# Tuning a nanobody against a putative pre-16S rRNA nuclease

The target, a putative pre-16S rRNA nuclease: MTSVYLAFDYGSKRIGVAVGDSLTCSARPLPALPGADWTAIGRLVAEWRPAALIVGLPLDEDGSEQAITGPARKFAAELQRQLKLPVHQADERYSSRAADDALREARSSGRMQRRVRKGDRDGQAARVILEQWLQENG

The starting binder, a nanobody (VHH): QWQLVESGGGLVQAGGSLRLSCTASGFTVSNNFVGWYRQTAGNEREWVAFILIGGSTYYADSVKGRFTISRDNAKNTVYLQMNSLKPEDTAVYYCAAFDASSGSFSWGQGTPVTVSS

Co-folded model of the target and the binder:
């Protein structure tokens, strides 16, 4: 049975989004959300019917918290309360770096021919978070 | 059947205030997130304010500091207090609730607000 998952890379101004599934254990980026637009979050859940939601836990390399770590935990708690779905938090210490690497690789191979935009990184971070989670929990 | 009924709209002078009400039936406003949205002709509905199940409130930047969302669980009603109104606040205002069990939104029929300069 295939289960669908949504992942979020929380930010104060924008939230990166990705969708993936348990059959392929792969994810792809979706358009970023402009902050805490609960209409857009609800529409994503209505469209994709995910089995669970994944939220990145932003930590420094040594595991210490960043200024955004608390807000990210609050966002994860709100998702669970409001949507009544399981929410898991995943270590995102490597997701922005992996997202940058993926964008550089895509441009050098010709798979991404347009200029890299700020939202492209947000979506790739969410994708990396979700693919790591699927590999560990799928 | 989930139903949402807005009221309190009307014509108001710039700088004035209005309070909108959204009364729910078929569900409780305390168990579902509820939001206010607005729409001008030819545009998509835009988010204005939310009140979440736990009571936390969120506002669009364009209304922050001027609008306040609240609810009265006993009356099963959500309010939008709109102060310091501007002509650009002219729109039809809708309330909506997300039904997590069905994965869909329920919308009211809207209440028009006109802010004259």
């Amino acid at each position: 049975m295939t289960s669908v998952y949504l992942a979020f890379d929380y930010g104060s101004k924008r939230i990166g989004v990705a969708v993936g599934d348990s059959l392929t254990c792969s994810a792809r980026p979706l358009p970023a959300l402009p902050g805490a637009d609960w209409t857009a979050i609800g529409r994503l859940v209505a469209e994709w019917r995910p089995a669970a939601l994944i939220v990145g836990l932003p930590l420094d390399e040594d595991g210490s918290e960043q200024a955004i770590t608390g807000p990210a935990r609050k966002f994860a708690a709100e998702l669970q309360r409001q949507l009544k779905l399981p929410v898991h938090q995943a270590d995102e210490r490597y997701s922005s770096r992996a997202a940058d690497d993926a964008l550089r690789e895509a441009r050098s191979s010709g798979r991404m021919q347009r200029r890299v935009r700020k939202g492209d990184r947000d979506g790739q971070a969410a994708r990396v978070i979700l693919e790591q989670w699927l590999q560990e929990n799928g | 059947q989930w139903q949402l009924v807005e009221s309190g709209g009307g014509l108001v002078q710039a700088g004035g205030s209005l309070r909108l009400s959204c009364t729910a039936s078929g569900f409780t406003v305390s168990n579902n997130f509820v939001g206010w949205y607005r729409q001008t002709a030819g545009n998509e509905r835009e988010w204005v304010a939310f009140i979440l199940i736990g009571g936390s409130t969120y506002y669009a930047d364009s209304v922050k500091g001027r609008f306040t969302i609240s609810r009265d669980n006993a009356k099963n009603t959500v309010y939008l207090q709109m102060n310091s109104l501007k002509p650009e606040d002219t729109a039809v205002y809708y309330c909506a609730a997300f039904d997590a069990s069905s994965g869909s939104f329920s919308w009211g029929q809207g209440t028009p607000v006109t802010v004259s300069s």

The site on the target spans two helical stretches, one carrying W38, T39, G42, R43, V45 and A46, the other E78, R81, Q82 and L83. The target's R49 and K84 lie in adjoining loops. Residues are numbered sequentially along each chain, not by an antibody scheme.

All structures and outcomes here are computed, so experiments might tell a different story. Each design is made from, and compared with, the best one so far, called the reference.

Design 1. L52T/I53F, in the binder's CDR2, scores below the starting sequence. It trades a leucine for a smaller, polar threonine and puts an aromatic ring next door. The model cannot place either binder on the target with confidence, so no contacts explain the drop. The start remains the reference.

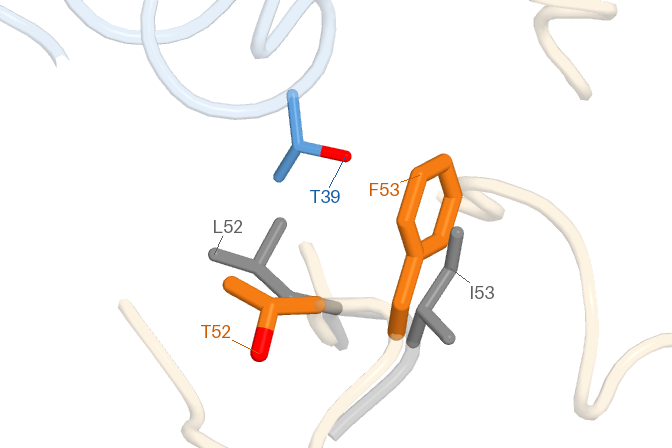
L52T/I53F near target T39, with the old binder laid onto the new pose, old side chains in gray, new ones in orange and the target's residues in blue. The close-ups each come from a single predicted structure, whose polar contacts are dashed; a bond that most other predictions lack is treated as absent in the text.

Design 2. With F50R, also in CDR2, predicted affinity falls. A hydrophobic ring gives way to a long, positively charged side chain. Neither version has a reliable binding mode, so the cause stays open, and F50 is kept.

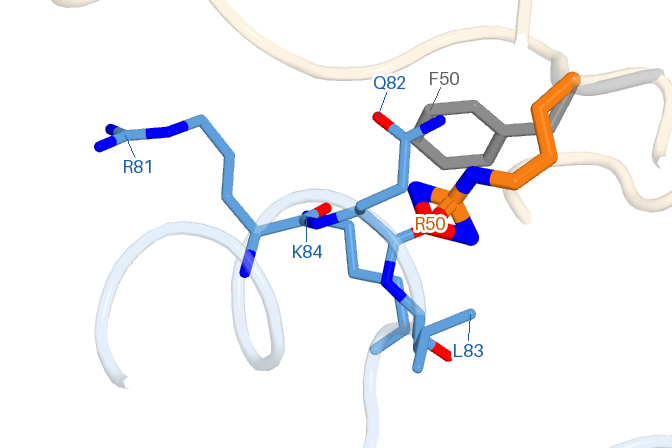
F50R with target R81, Q82, L83 and K84, the old binder laid onto the new pose.

Design 3. N31D, in CDR1, leaves predicted affinity about where it was. Aspartate has nearly the shape of asparagine but adds a negative charge. The binder's placement is uncertain before and after, and the substitution is not carried forward.

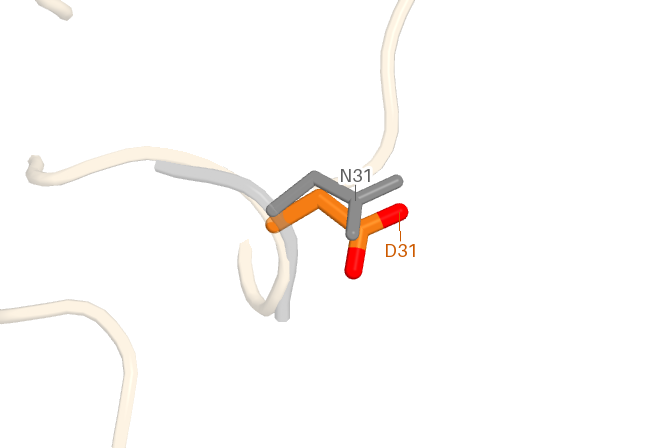
N31D, with no target residue close enough to be drawn.

Design 4. F33Y/G103A, in CDR1 and CDR3, scores far above the reference. For the first time, the model settles on a binding mode. Binder Y33 rests against target W38 and Q82 and forms a hydrogen bond to the backbone of W38, which a phenylalanine side chain cannot do. Binder A103 sits against target V45 and R49. The new hydroxyl may fix the ring in place, while alanine adds a methyl group and is less flexible than glycine. Both ideas are plausible, but the substitutions arrive together, so neither can take the credit alone. This design becomes the reference.

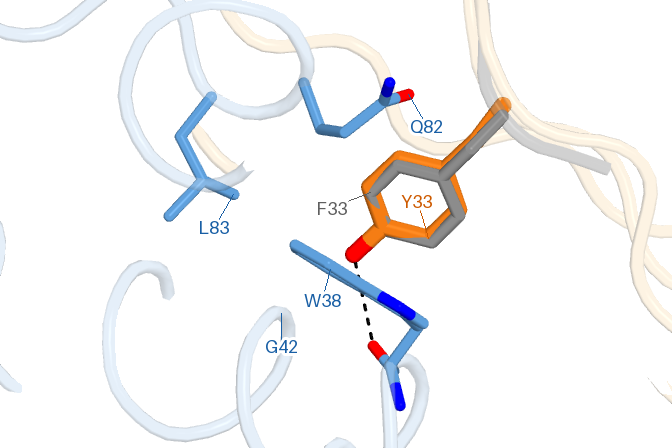
F33Y with target W38, G42, Q82 and L83.

Design 5. N31D/I53V, in CDR1 and CDR2, is predicted to diminish binding. Binder residue 31 keeps its backbone hydrogen bond to target K84. Like the isoleucine before it, V53 lies against target R81 and Q82 and bonds to Q82 through its backbone. The contacts therefore do not explain the loss. Valine is one carbon smaller and may fill the space less well, but its effect cannot be separated from that of the new charge. Both substitutions are dropped.

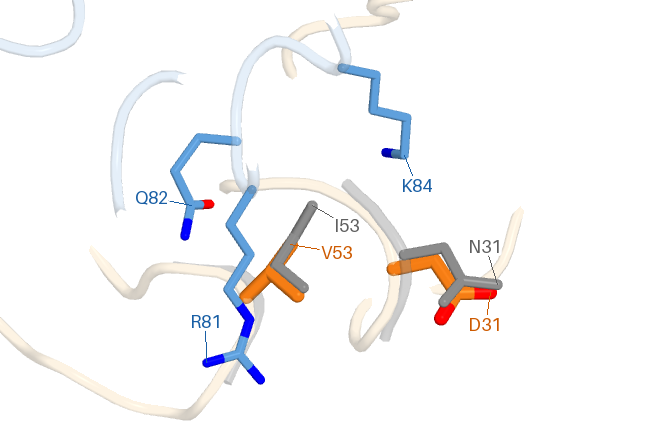
N31D/I53V with target R81, Q82 and K84.

Design 6. Predicted affinity rises with A103P, in CDR3. Proline keeps alanine's contacts with target V45 and R49 and also reaches A46. Elsewhere, binder N32 gains a hydrogen bond to target K84. The proline ring offers more nonpolar surface and restricts the backbone, so it may both cover this end of the helix and hold CDR3 in a suitable shape. The design, carrying Y33 and P103, is the new reference.

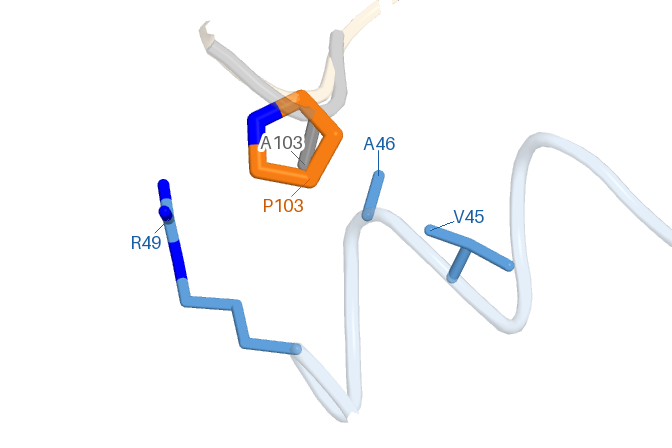
A103P with target V45, A46 and R49.

Design 7. Y33F/F98Y scores below the reference. In effect, a hydroxyl moves from a ring in CDR1 to one in CDR3. Binder F33 still touches target W38 and Q82 but loses the hydrogen bond to the W38 backbone. Binder F98 lies against target G42, V45 and L83, whereas Y98 no longer meets V45. The missing bond, a polar group on a nonpolar patch, or both could be responsible. The reference stays as it is.

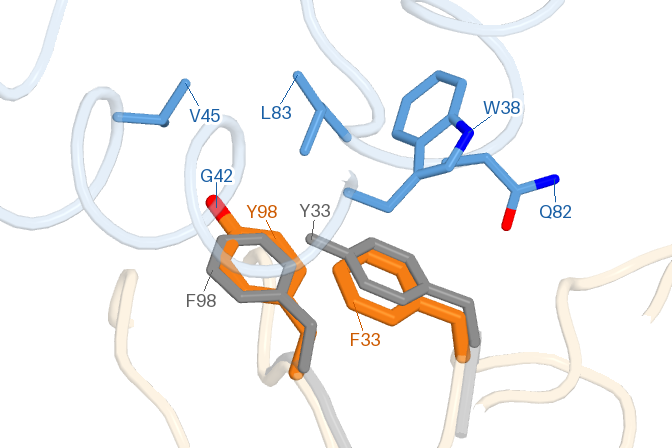
Y33F/F98Y with target W38, G42, V45, Q82 and L83.

Design 8. Predicted affinity is far lower for P103I/F105N, both in CDR3. Binder I103 touches target A46 but gives up proline's contacts with V45 and R49. Binder N105 keeps the contact that F105 makes with target T39 and loses the one with G42. The whole binder also shifts: its N31 and N32 lose their hydrogen bonds to target K84, and its I53 leaves target R81. In the new position, binder Y37 touches and hydrogen-bonds to target D37, and binder W47 bonds to the backbone of target P34. These gains apparently cannot make up for the losses, and the pair is discarded.

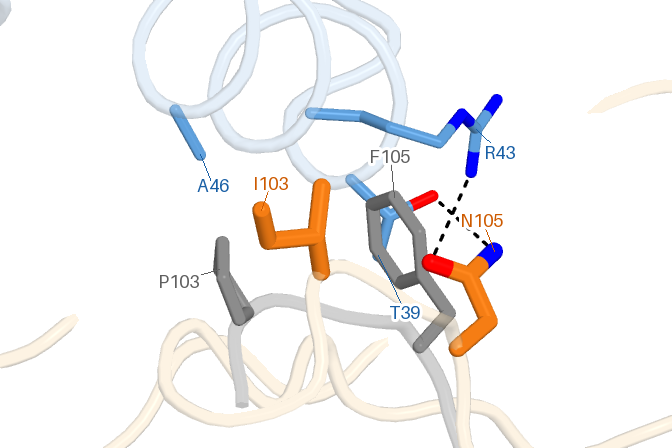
P103I/F105N with target T39, R43 and A46, the old binder laid onto the new pose.

Design 9. G54Q/S102K, in CDR2 and CDR3, is much less likely to bind, by the model. In the reference, binder G54 only grazes target R81, and the backbone of binder S102 hydrogen-bonds to target R49. The variant has no dependable placement to inspect. Glutamine might crowd the interface or strain a turn that suits glycine, and lysine brings a positive charge toward an arginine, but these are guesses. Neither substitution is kept.

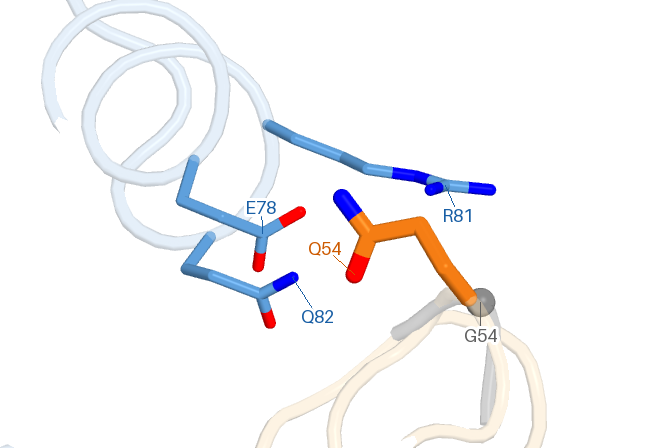
G54Q with target E78, R81 and Q82, the variant laid onto the earlier design's pose.

Design 10. F98Y, this time alone, sends predicted affinity sharply down. The model can no longer position the binder confidently. F98 faces target G42, V45 and L83, none of which has a side chain that can hydrogen-bond, so an added hydroxyl probably fits poorly there. Design 7 includes the same substitution yet keeps its pose and suffers less, a difference the contacts do not explain. Predicted effects need not simply add up. F98 stays.

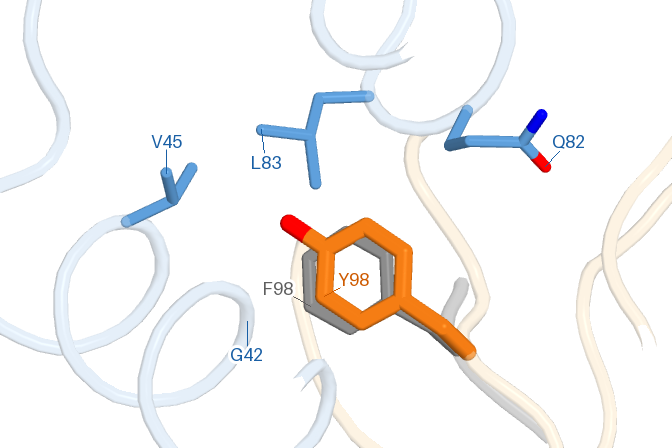
F98Y with target G42, V45, Q82 and L83.

Design 11. S102N, in CDR3, scores about level with the reference. The hydrogen bond to target R49 survives, as it can when the binder's backbone makes it. Binder A100 picks up a contact with target L83, with no clear benefit. Either of these small polar residues seems to serve, and the reference keeps serine.

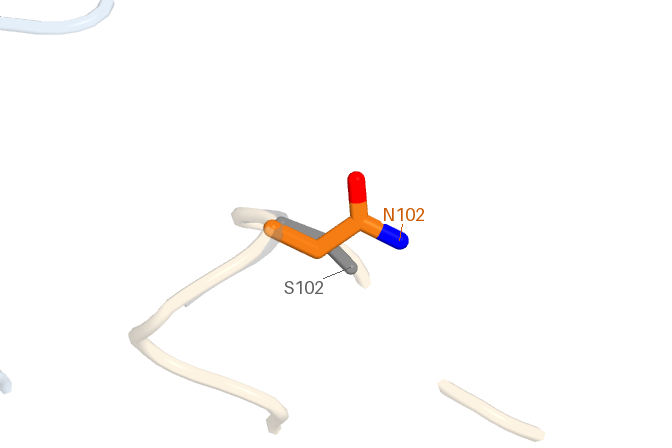
S102N, with no target residue near enough to be shown.

Design 12. N31E, in CDR1, makes little difference to predicted affinity. Glutamate keeps the backbone hydrogen bond to target K84. An acid near a lysine might suggest a salt bridge, but none appears in the modelled complex. Opposite charges on an exposed surface often gain little by pairing, because water already solvates them well. N31 is retained.

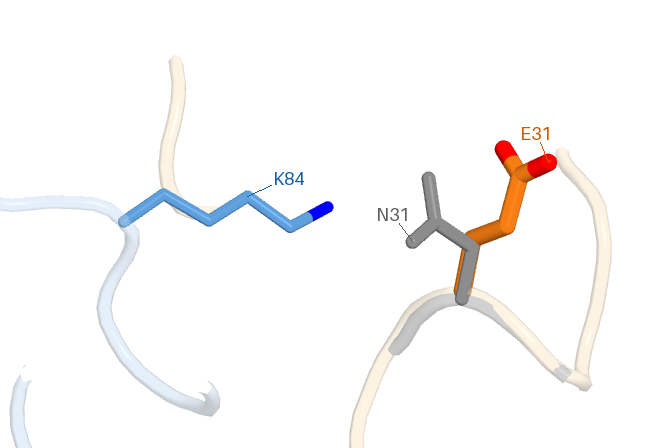
N31E with target K84.

Design 13. F105Y, in CDR3, is predicted to diminish binding greatly. Binder F105 lies across target T39 and G42. Y105 still touches G42 and forms hydrogen bonds to the backbone of target W38 and T39, but it loses the packing against T39. Accommodating the hydroxyl may pull the ring out of a snug position, and the new bonds may not repay the cost of stripping water from it. Extra hydrogen bonds do not guarantee a better design, and F105 stays.

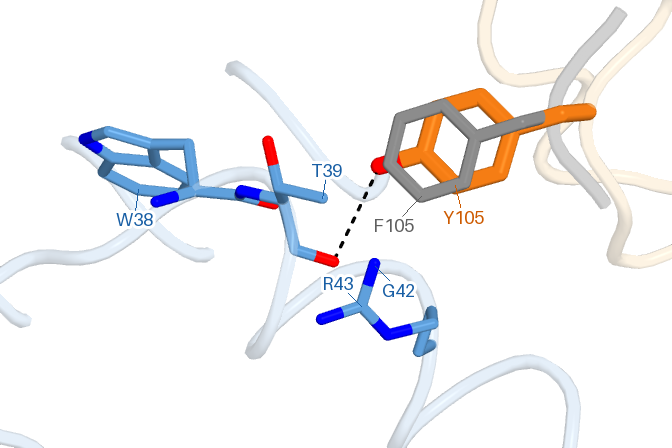
F105Y with target W38, T39, G42 and R43.

Design 14. I53Y/F98N, in CDR2 and CDR3, scores far below the reference. No trustworthy binding mode remains. Asparagine removes the ring that covers target G42, V45 and L83, while tyrosine adds bulk where isoleucine fits against target R81 and Q82. Harm from a polar residue at position 98 would agree with design 10, though this pair does not isolate it. The reference is unchanged.

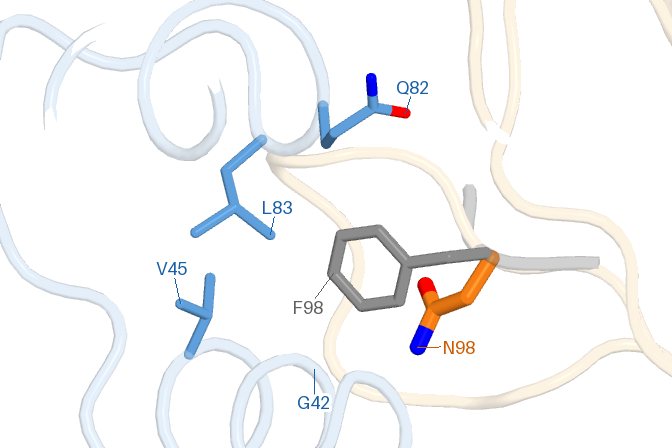
F98N with target G42, V45, Q82 and L83, the variant laid onto the earlier design's pose.

Design 15. With Y33V/P103G, predicted affinity falls steeply, and the binder's placement becomes uncertain. Valine has neither the ring that Y33 sets against target W38 and Q82 nor its hydroxyl. Glycine removes the side chain that meets target V45, A46 and R49, and probably loosens CDR3. These are the positions changed in design 4, which supports their importance as a pair without dividing the loss between them. Y33 and P103 are kept.

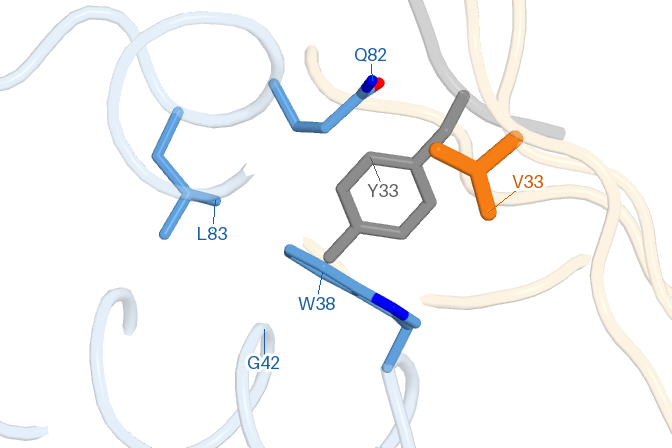
Y33V with target W38, G42, Q82 and L83.

Design 16. A100W, in CDR3, makes the nanobody far less likely to bind, by the model. Binder A100 tucks its methyl group against target K84, while the tryptophan variant cannot be placed with confidence. The simplest inference is that the large indole ring has no room here. The substitution is rejected.

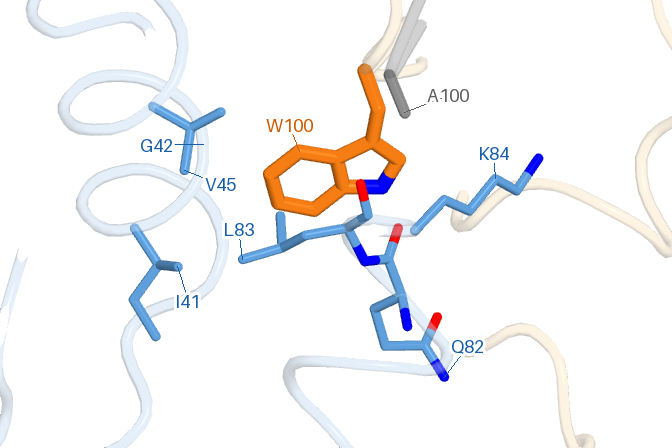
A100W with target I41, G42, V45, Q82, L83 and K84, the variant laid onto the earlier design's pose.

Design 17. Predicted affinity holds roughly steady with N31Q, in CDR1. The backbone hydrogen bond to target K84 persists, as it does with aspartate and glutamate. The binder seems to use mainly its backbone at this position, which would explain why these polar replacements have so little effect when made alone. The reference stands.

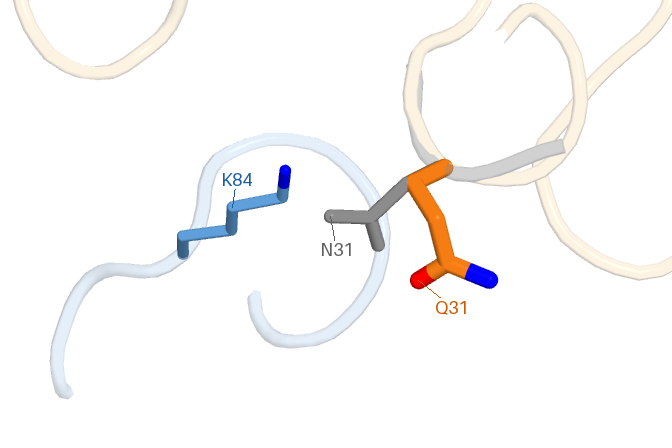
N31Q with target K84.

The best design overall is design 6, which differs from the start by F33Y/G103P. It scores far above the start and has a confidently predicted interface.

Its sequence: QWQLVESGGGLVQAGGSLRLSCTASGFTVSNNYVGWYRQTAGNEREWVAFILIGGSTYYADSVKGRFTISRDNAKNTVYLQMNSLKPEDTAVYYCAAFDASSPSFSWGQGTPVTVSS

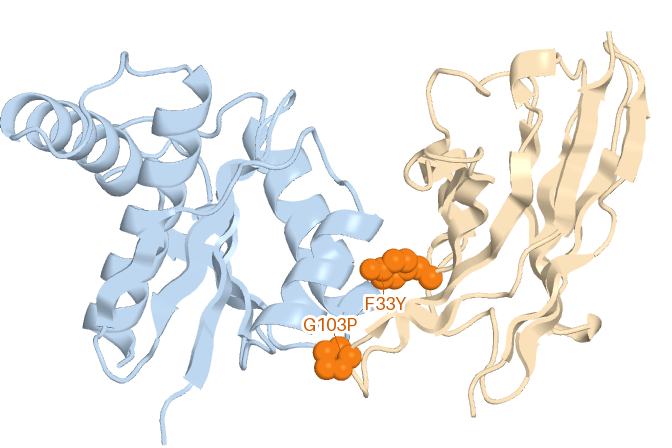
The final complex, with the target in pale blue, the binder in pale orange and the side chains changed by F33Y/G103P as orange spheres.

Against this target, the predictions favor a binder that covers the helical face from W38 to A46 with closely fitted, largely nonpolar side chains. Binder positions 98 and 105 do best with phenylalanine, resting on target G42, V45 and L83 and on T39 and G42, respectively. Glycine's lack of a side chain probably lets both rings lie close to the helix. Position 103 favors proline over alanine, against target V45, A46 and R49. Position 33 appears to favor tyrosine, whose hydroxyl finds the backbone of target W38, although it is never changed alone.

Other binder residues complete the modelled interface. Framework Y37 touches and hydrogen-bonds to target T39, and the hydrophobic F50, L52 and I53 between them cover target W38, T39, R81 and Q82. No replacement tried in CDR2 gives a better design. Binder N32 hydrogen-bonds to target K84, and the small A100 fits against the same lysine. Binder positions 31 and 102 bond through their backbones and accept the single polar substitutions tried, with no predicted gain.

The predictions argue against adding a hydroxyl at binder position 98 or 105, placing a bulky residue at 100, or shrinking 33 and 103 together. They favor keeping the aromatic packing intact and adding a polar group only where it finds a partner without disturbing that fit.